# Mutating a nanobody against a bacterial papain cysteine protease

A glutamate on a loop of the target, a bacterial papain cysteine protease, meets both arginine and phenylalanine side chains of the starting nanobody. The rest of the site combines further loop residues, strands bearing nonpolar and charged side chains, and a small piece of helix. Every structure and binding effect described here is predicted by computation, not measured.

Target sequence: MAQHLNQMKGCLASGYPFIIGFAVYESFESKKVAETGHAPMPAHAEKMLGGHCVLVVGYDDAHQRFILRNSWGVAWGMEGYFTLPYGYLMDPNLSSDFWTIRLVAA

Starting nanobody: QVQLVESGGGLVQPGGRLRLSCAASGFTERILFMQWYRQSPGTERELVAAIITTTGNTDYGDSVKGRFTISRDNAKTTVYLEMNSLKPEDTATYYCSARDIYKRYWGRGTQVTVSS

Structure prediction before any mutation:
């Protein structure tokens, strides 16, 4: 799937979640993100800690964030879910490996 | 004032069916997702099902997958749990939960008892 916002939202609105890999930076593993589930865009000086595969399950246009399901338990984040800014999924340096409609539609 | 009001609980025989409802009111922020949890005495609350309100995508706990269905009335902020093929181990207090971007809200719960 292309990294286009309207295509991603359309896929989700049609009932098709998709898998992504995203670049995990220091702010993602902060106490604030663990408590709130709302991850920021990484700051310029942040160190990349690795990659992580997660399921994208929804979006919230009012705050311009995707809703994602993590695998770290219901006590982490937003009852096991978290959010990423739209820009995180639109930036090929921050996200990739979209496993999408082909897995569902094929 | 934010409220979540569950209904539909009761006593049912094994193999039976129940439909729980949760009516949400008083929210000023968009509800991102709603969930059903359950808790038996002496245990921690267990996630049963979740539904993403903007997209309708759902998720289920392993012990209820294939037997329970979560759904939502998009005209109202009401969520349902259809429970089929009920077992004694499904006996619990069932709680509705709603999450906006800032916090999570709980209902008071409704009792489901599965017994002969």
């Amino acid at each position: 799937m292309a990294q286009h916002l309207n295509q991603m939202k359309g896929c989700l609105a049609s009932g098709y979640p998709f898998i992504i890999g995203f670049a995990v930076y220091e702010s993602f593993e902060s106490k604030k993100v663990a408590e709130t589930g709302h991850a920021p865009m990484p700051a310029h000086a942040e160190k990349m800690l690795g990659g992580h595969c997660v399921l994208v399950v929804g979006y919230d246009d009012a705050h311009q964030r995707f809703i994602l399901r993590n695998s770290w338990g219901v006590a982490w984040g937003m009852e096991g879910y978290f959010t990423l800014p739209y820009g995180y999924l639109m930036d090929p340096n921050l996200s990739s490996d979209f496993w999408t409609i082909r897995l569902v539609a094929a | 004032q934010v409220q979540l009001v569950e209904s539909g609980g009761g006593l049912v025989q094994p193999g039976g069916r129940l439909r729980l409802s949760c009516a949400a009111s008083g929210f000023t922020e968009r509800i991102l997702f709603m969930q059903w949890y359950r808790q038996s005495p002496g245990t921690e609350r267990e996630l049963v099902a979740a539904i993403i309100t903007t997209t309708g995508n759902t998720d289920y706990g392993d012990s209820v997958k294939g037997r329970f269905t979560i759904s939502r009335d998009n005209a109202k902020t009401t969520v349902y749990l259809e429970m089929n093929s009920l077992k004694p181990e499904d006996t619990a207090t069932y709680y509705c939960s709603a999450r906006d971007i800032y916090k999570r809200y709980w209902g008071r719960g409704t009792q489901v008892t599965v017994s002969s």

Residues are numbered sequentially along each chain, not by an antibody convention. Each round mutates the parent sequence, meaning the best design so far.

## Round 1: I101L

Ile101, in the binder's CDR3 loop, lies against target His38 and His63, and its backbone hydrogen-bonds to His38. As a result of I101L, predicted affinity decreases, so the parent sequence stays.

Leucine keeps the same contacts, and binder Asn57 even gains one with target Pro17. The contacts do not explain the loss.

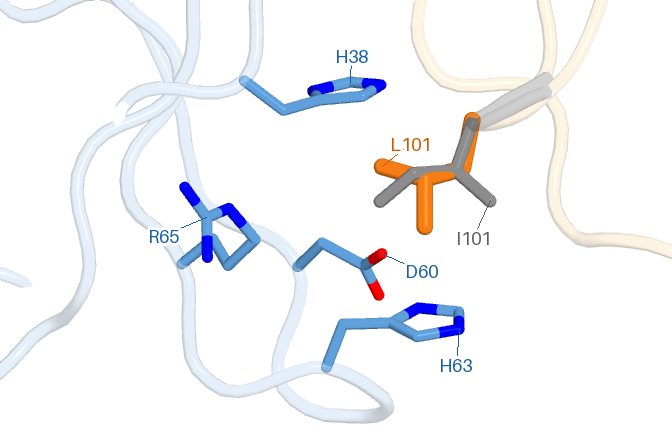
I101L near target His38 and His63, with the old side chain gray, the new one orange and target residues blue. Here and below, any dashes link polar atoms that lie close in one sampled model; the text counts only contacts that most of the models share.

## Round 2: R104D

Binder Arg104, also in CDR3, forms a salt bridge with target Glu79. The predicted effect of R104D on binding is strongly negative, and arginine stays.

The variant cannot be placed reliably on the target. A likely reason is that aspartate removes an attraction and brings a negative charge toward the negative Glu79.

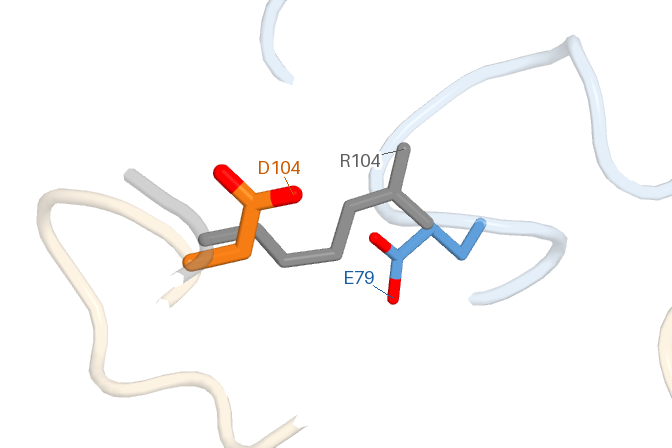
R104D beside target Glu79.

## Round 3: N57G

Asn57 in the binder's CDR2 only grazes target Pro17 and Val57. If N57G goes ahead, the parent sequence is expected to remain the better binder, so the mutation is dropped.

Glycine makes no lasting contact with the target. Removing the side chain may sacrifice a little packing or make the loop too flexible.

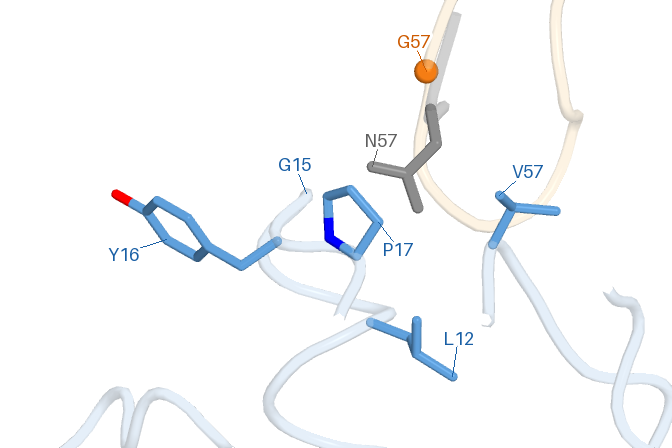
N57G with target Gly15, Pro17 and Val57.

## Round 4: D59P and R104F

Binder Asp59 in CDR2 forms a salt bridge with target Arg69, as binder Arg104 does with Glu79. As a result of D59P and R104F, computed affinity falls sharply, and neither is kept.

No dependable bound arrangement emerges. Both replacements remove a complementary charge, and proline may also distort the backbone, but their shares of the loss cannot be separated.

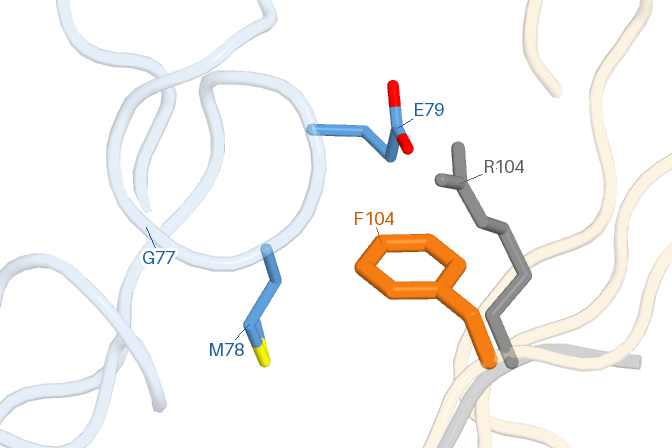
R104F near target Met78 and Glu79.

## Round 5: T54S

Thr54 in the binder's CDR2 makes only glancing contact with target Tyr59. The modelled effect of T54S on binding is positive, and it enters the parent sequence.

Ser54 settles against Tyr59 and hydrogen-bonds to its backbone. Serine is threonine without a methyl group, and the smaller side chain probably lets the hydroxyl approach the target strand more closely.

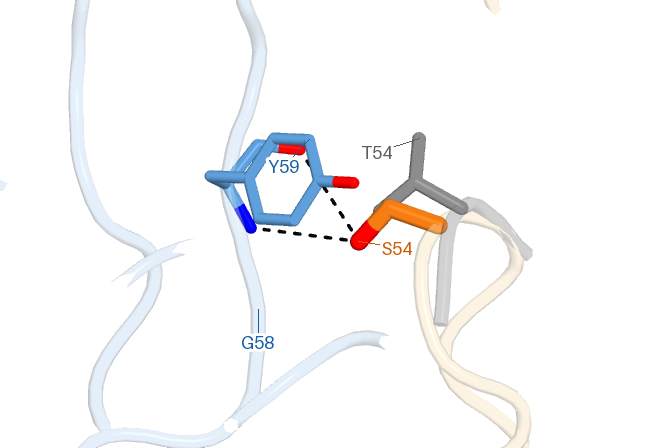
T54S beside target Gly58 and Tyr59.

## Round 6: L32F

Leu32 in the binder's CDR1 nestles against target Asp60, Ile67 and Met78. If L32F goes ahead, the parent sequence is predicted to be the far better binder, so leucine stays.

The variant has no well-defined placement, leaving the cause uncertain. A rigid ring with no polar group may be a poor match for a patch that includes the charged Asp60.

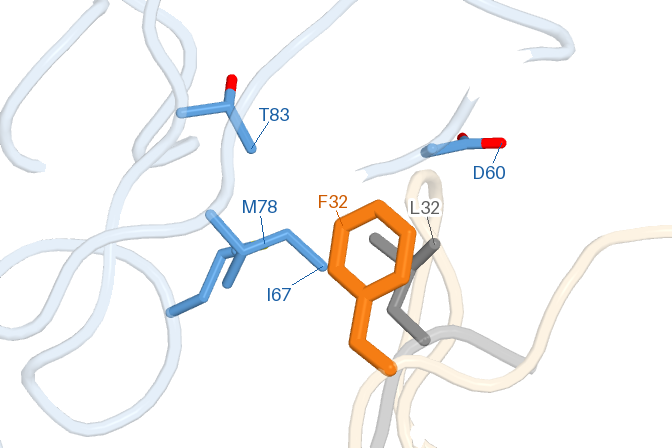
L32F among target Asp60, Ile67 and Met78.

## Round 7: L32E and Q35T

This round changes Leu32, with its contacts to target Asp60, Ile67 and Met78, along with binder Gln35, which brushes Glu79 and Tyr81. With L32E and Q35T, predicted affinity decreases greatly, and both are discarded.

The complex is too uncertain to read contacts from. Glutamate would plausibly be repelled by Asp60 and fit poorly beside nonpolar side chains, though Q35T may also contribute.

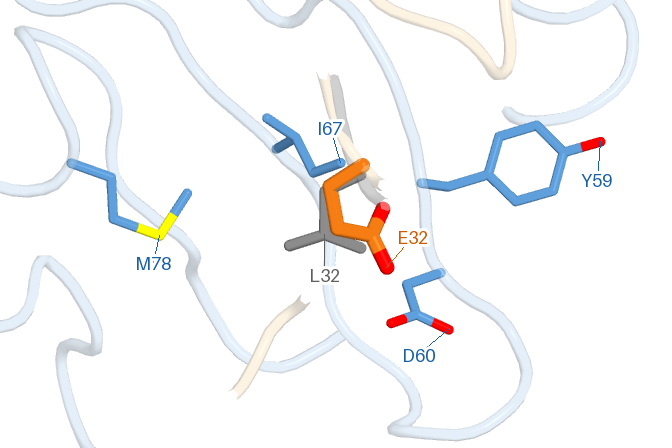
L32E with target Tyr59, Asp60, Ile67 and Met78.

## Round 8: R99N and I101L

Binder Arg99 in CDR3 lies along target Met78 and forms a salt bridge with Glu79, while Ile101 meets target His38 and His63. The computed effect of R99N with I101L is strongly negative, leaving the parent sequence unchanged.

Asn99 hardly reaches Met78 or Glu79, and binder Leu32 loses Met78. Leu101 keeps the histidine contacts and adds target Arg65. Since I101L alone costs less, the lost salt bridge and packing around Met78 probably add to the damage.

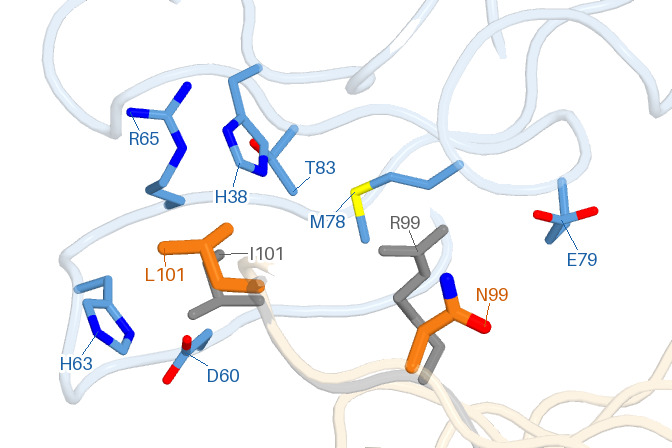
R99N and I101L with target His38, His63, Arg65, Met78 and Glu79.

## Round 9: Q35H and S54I

Binder Gln35 lightly touches target Glu79 and Tyr81, and binder Ser54 hydrogen-bonds to the Tyr59 backbone. If Q35H and S54I go ahead, the parent sequence is expected to bind far better than the variant, so it stands.

No reliable binding geometry is found. Isoleucine lacks serine's hydroxyl and adds branched bulk, a plausible penalty, but the histidine could be responsible too.

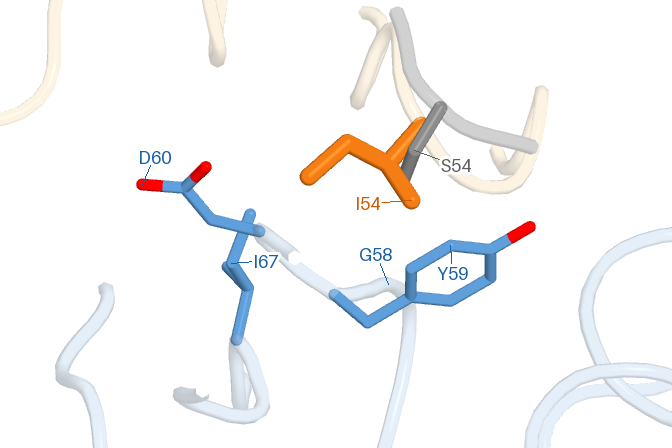
S54I near target Gly58 and Tyr59, with the variant laid onto the earlier design's pose.

## Round 10: T55S

Thr55 in the binder's CDR2 rests against target Leu12 and hydrogen-bonds to the backbone of target Val57. As a result of T55S, predicted affinity increases, and the parent sequence now carries serine at both 54 and 55.

Ser55 makes the same contacts, so these do not account for the gain. Shedding the methyl group may allow the same hydrogen bond with less crowding.

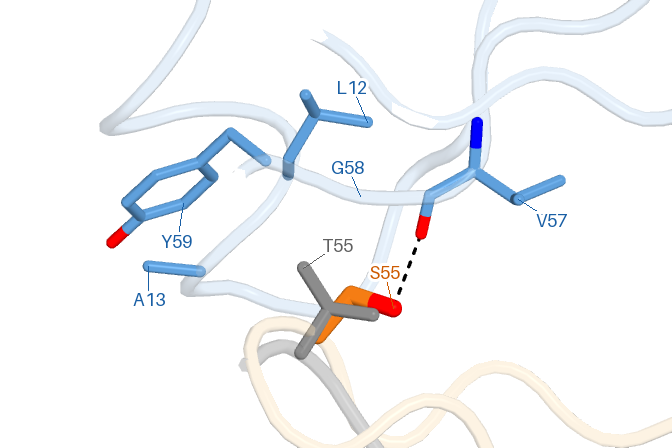
T55S beside target Leu12, Ala13 and Val57.

## Round 11: F33Y and I101L

Phe33 in the binder's CDR1 presses against target Met78, Glu79 and Tyr81, and binder Ile101 against His38 and His63. The predicted effect of F33Y with I101L is strongly negative, and neither is carried forward.

Tyr33 hydrogen-bonds to Glu79 and the Met78 backbone but retains packing only with Tyr81. Leu101 keeps its predecessor's contacts, binder Tyr102 gains a hydrogen bond to His63, and Leu32 loses Met78. The new bonds may not repay the lost packing, although I101L is unfavorable on its own.

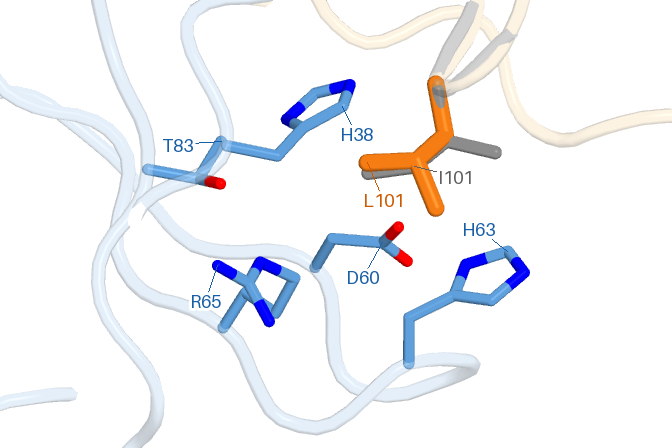
I101L with target His38, His63 and Arg65.

## Round 12: R30T

Arg30 in the binder's CDR1 skims target Asp60 and Asp61. If R30T goes ahead, the parent sequence is predicted to be roughly matched as a binder, and it is retained.

Thr30 is similarly peripheral, just reaching target Asp60 and Ala62. An arginine near acidic residues seems to offer little here, where it forms no salt bridge.

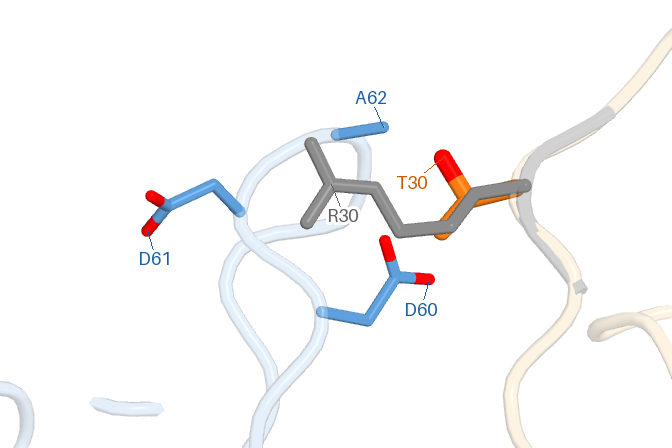
R30T near target Asp60, Asp61 and Ala62.

## Round 13: F33W

Binder Phe33, whose ring contacts target Met78, Glu79 and Tyr81, now changes alone. As a result of F33W, modelled affinity drops steeply, so phenylalanine stays.

Trp33 contacts target Ile67, Met78 and Tyr81 and hydrogen-bonds to Glu79, but binder Leu32 again loses Met78. As with tyrosine, a larger and more polar ring may gain contacts at its neighbor's expense.

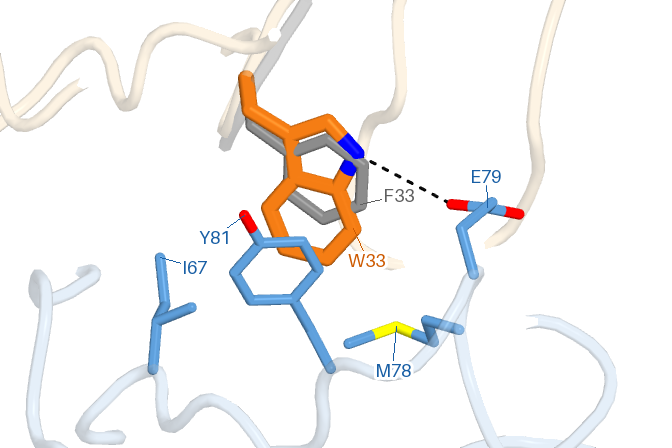
F33W among target Ile67, Met78, Glu79 and Tyr81.

## Round 14: S54Y

Binder Ser54 sits against target Tyr59 and bonds to its backbone. The computed effect of S54Y on binding is strongly negative, and serine is kept.

The variant finds no convincing position on the target. Tyrosine has a hydroxyl, but at the far end of a ring that probably cannot fit so close to the strand.

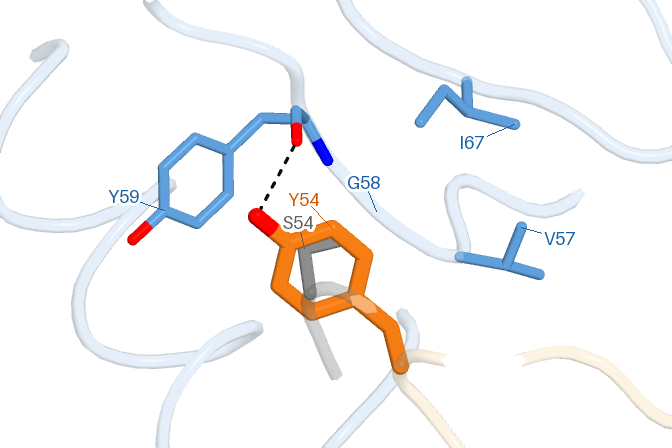
S54Y with target Val57, Gly58, Tyr59 and Ile67.

## Round 15: N57I and D100E

In the current parent sequence, binder Asn57 leans on target Val57, while Asp100 in CDR3 has no persistent target contact. If N57I and D100E go ahead, the parent sequence is expected to be outperformed, so both are adopted.

Ile57 spreads across target Gly15, Pro17 and Val57, and binder Tyr102 now meets His38. Glu100 still has no stable partner on the target. Better nonpolar packing by isoleucine is a reasonable explanation, but an indirect effect of D100E on CDR3 cannot be excluded.

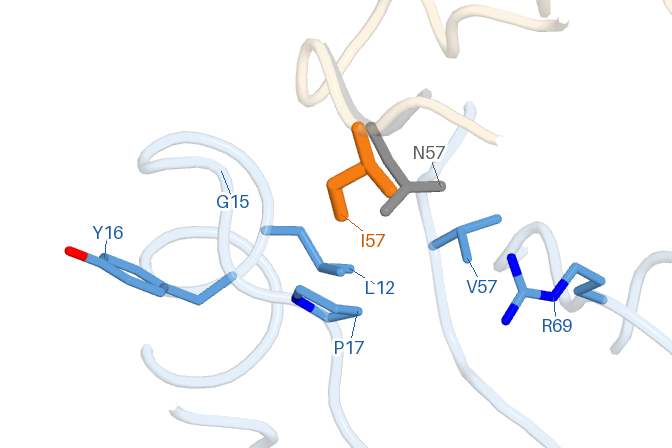
N57I beside target Gly15, Pro17 and Val57.

## Round 16: L32Y

Binder Leu32 still contacts target Asp60, Ile67 and Met78. With L32Y, predicted affinity holds about level, and the parent sequence keeps leucine.

Tyr32 preserves that packing and adds a hydrogen bond to Asp60. Ring size alone therefore seems unlikely to explain the L32F result. The hydroxyl may offset the cost of fitting a ring, though the two mutations are made in different parent sequences.

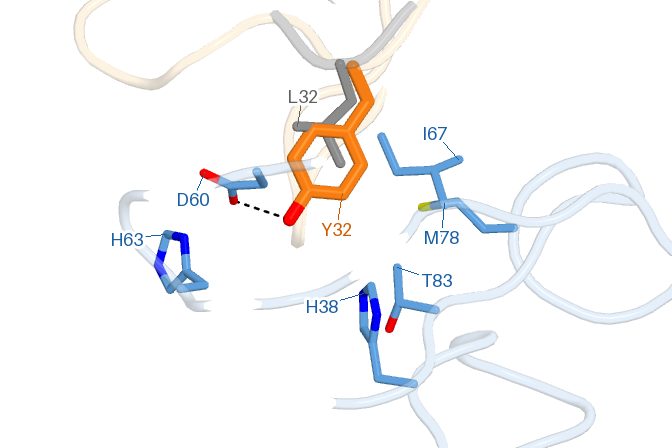
L32Y among target Asp60, Ile67 and Met78.

## The final design: T54S, T55S, N57I and D100E

The best design overall is: QVQLVESGGGLVQPGGRLRLSCAASGFTERILFMQWYRQSPGTERELVAAIITSSGITDYGDSVKGRFTISRDNAKTTVYLEMNSLKPEDTATYYCSAREIYKRYWGRGTQVTVSS

It is predicted to bind far better than the starting nanobody, and its interface is modelled with confidence.

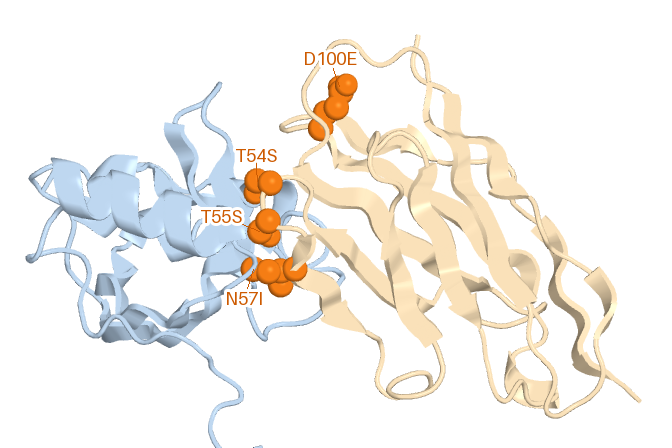
The final complex, with the target pale blue, the binder pale orange and the side chains changed by T54S, T55S, N57I and D100E as orange spheres.

## What this target wants from a binder

The predictions favor complementary charges: binder Arg99 and Arg104 at target Glu79, and binder Asp59 at target Arg69. Every variant that removes one of these fares far worse, although only Arg104 is changed alone.

Around target Met78, they favor phenylalanine at binder position 33 and leucine at 32, where tyrosine does about as well. Against target His38 and His63, isoleucine at 101 is preferred to leucine. In CDR2, small serines at 54 and 55 suit hydrogen bonding to the target's strand backbone. Isoleucine at 57, favored together with Glu100, covers the patch around target Pro17. Peripheral position 30 accepts either arginine or threonine.

The predictions argue against bulk at binder position 54, glycine at 57, phenylalanine at 32, tryptophan at 33 and a negative charge at 104. Glutamate at 32 and tyrosine at 33 are also suspect, though each appears only in a paired mutation. They also discourage adding hydrogen bonds at the cost of packing around target Met78.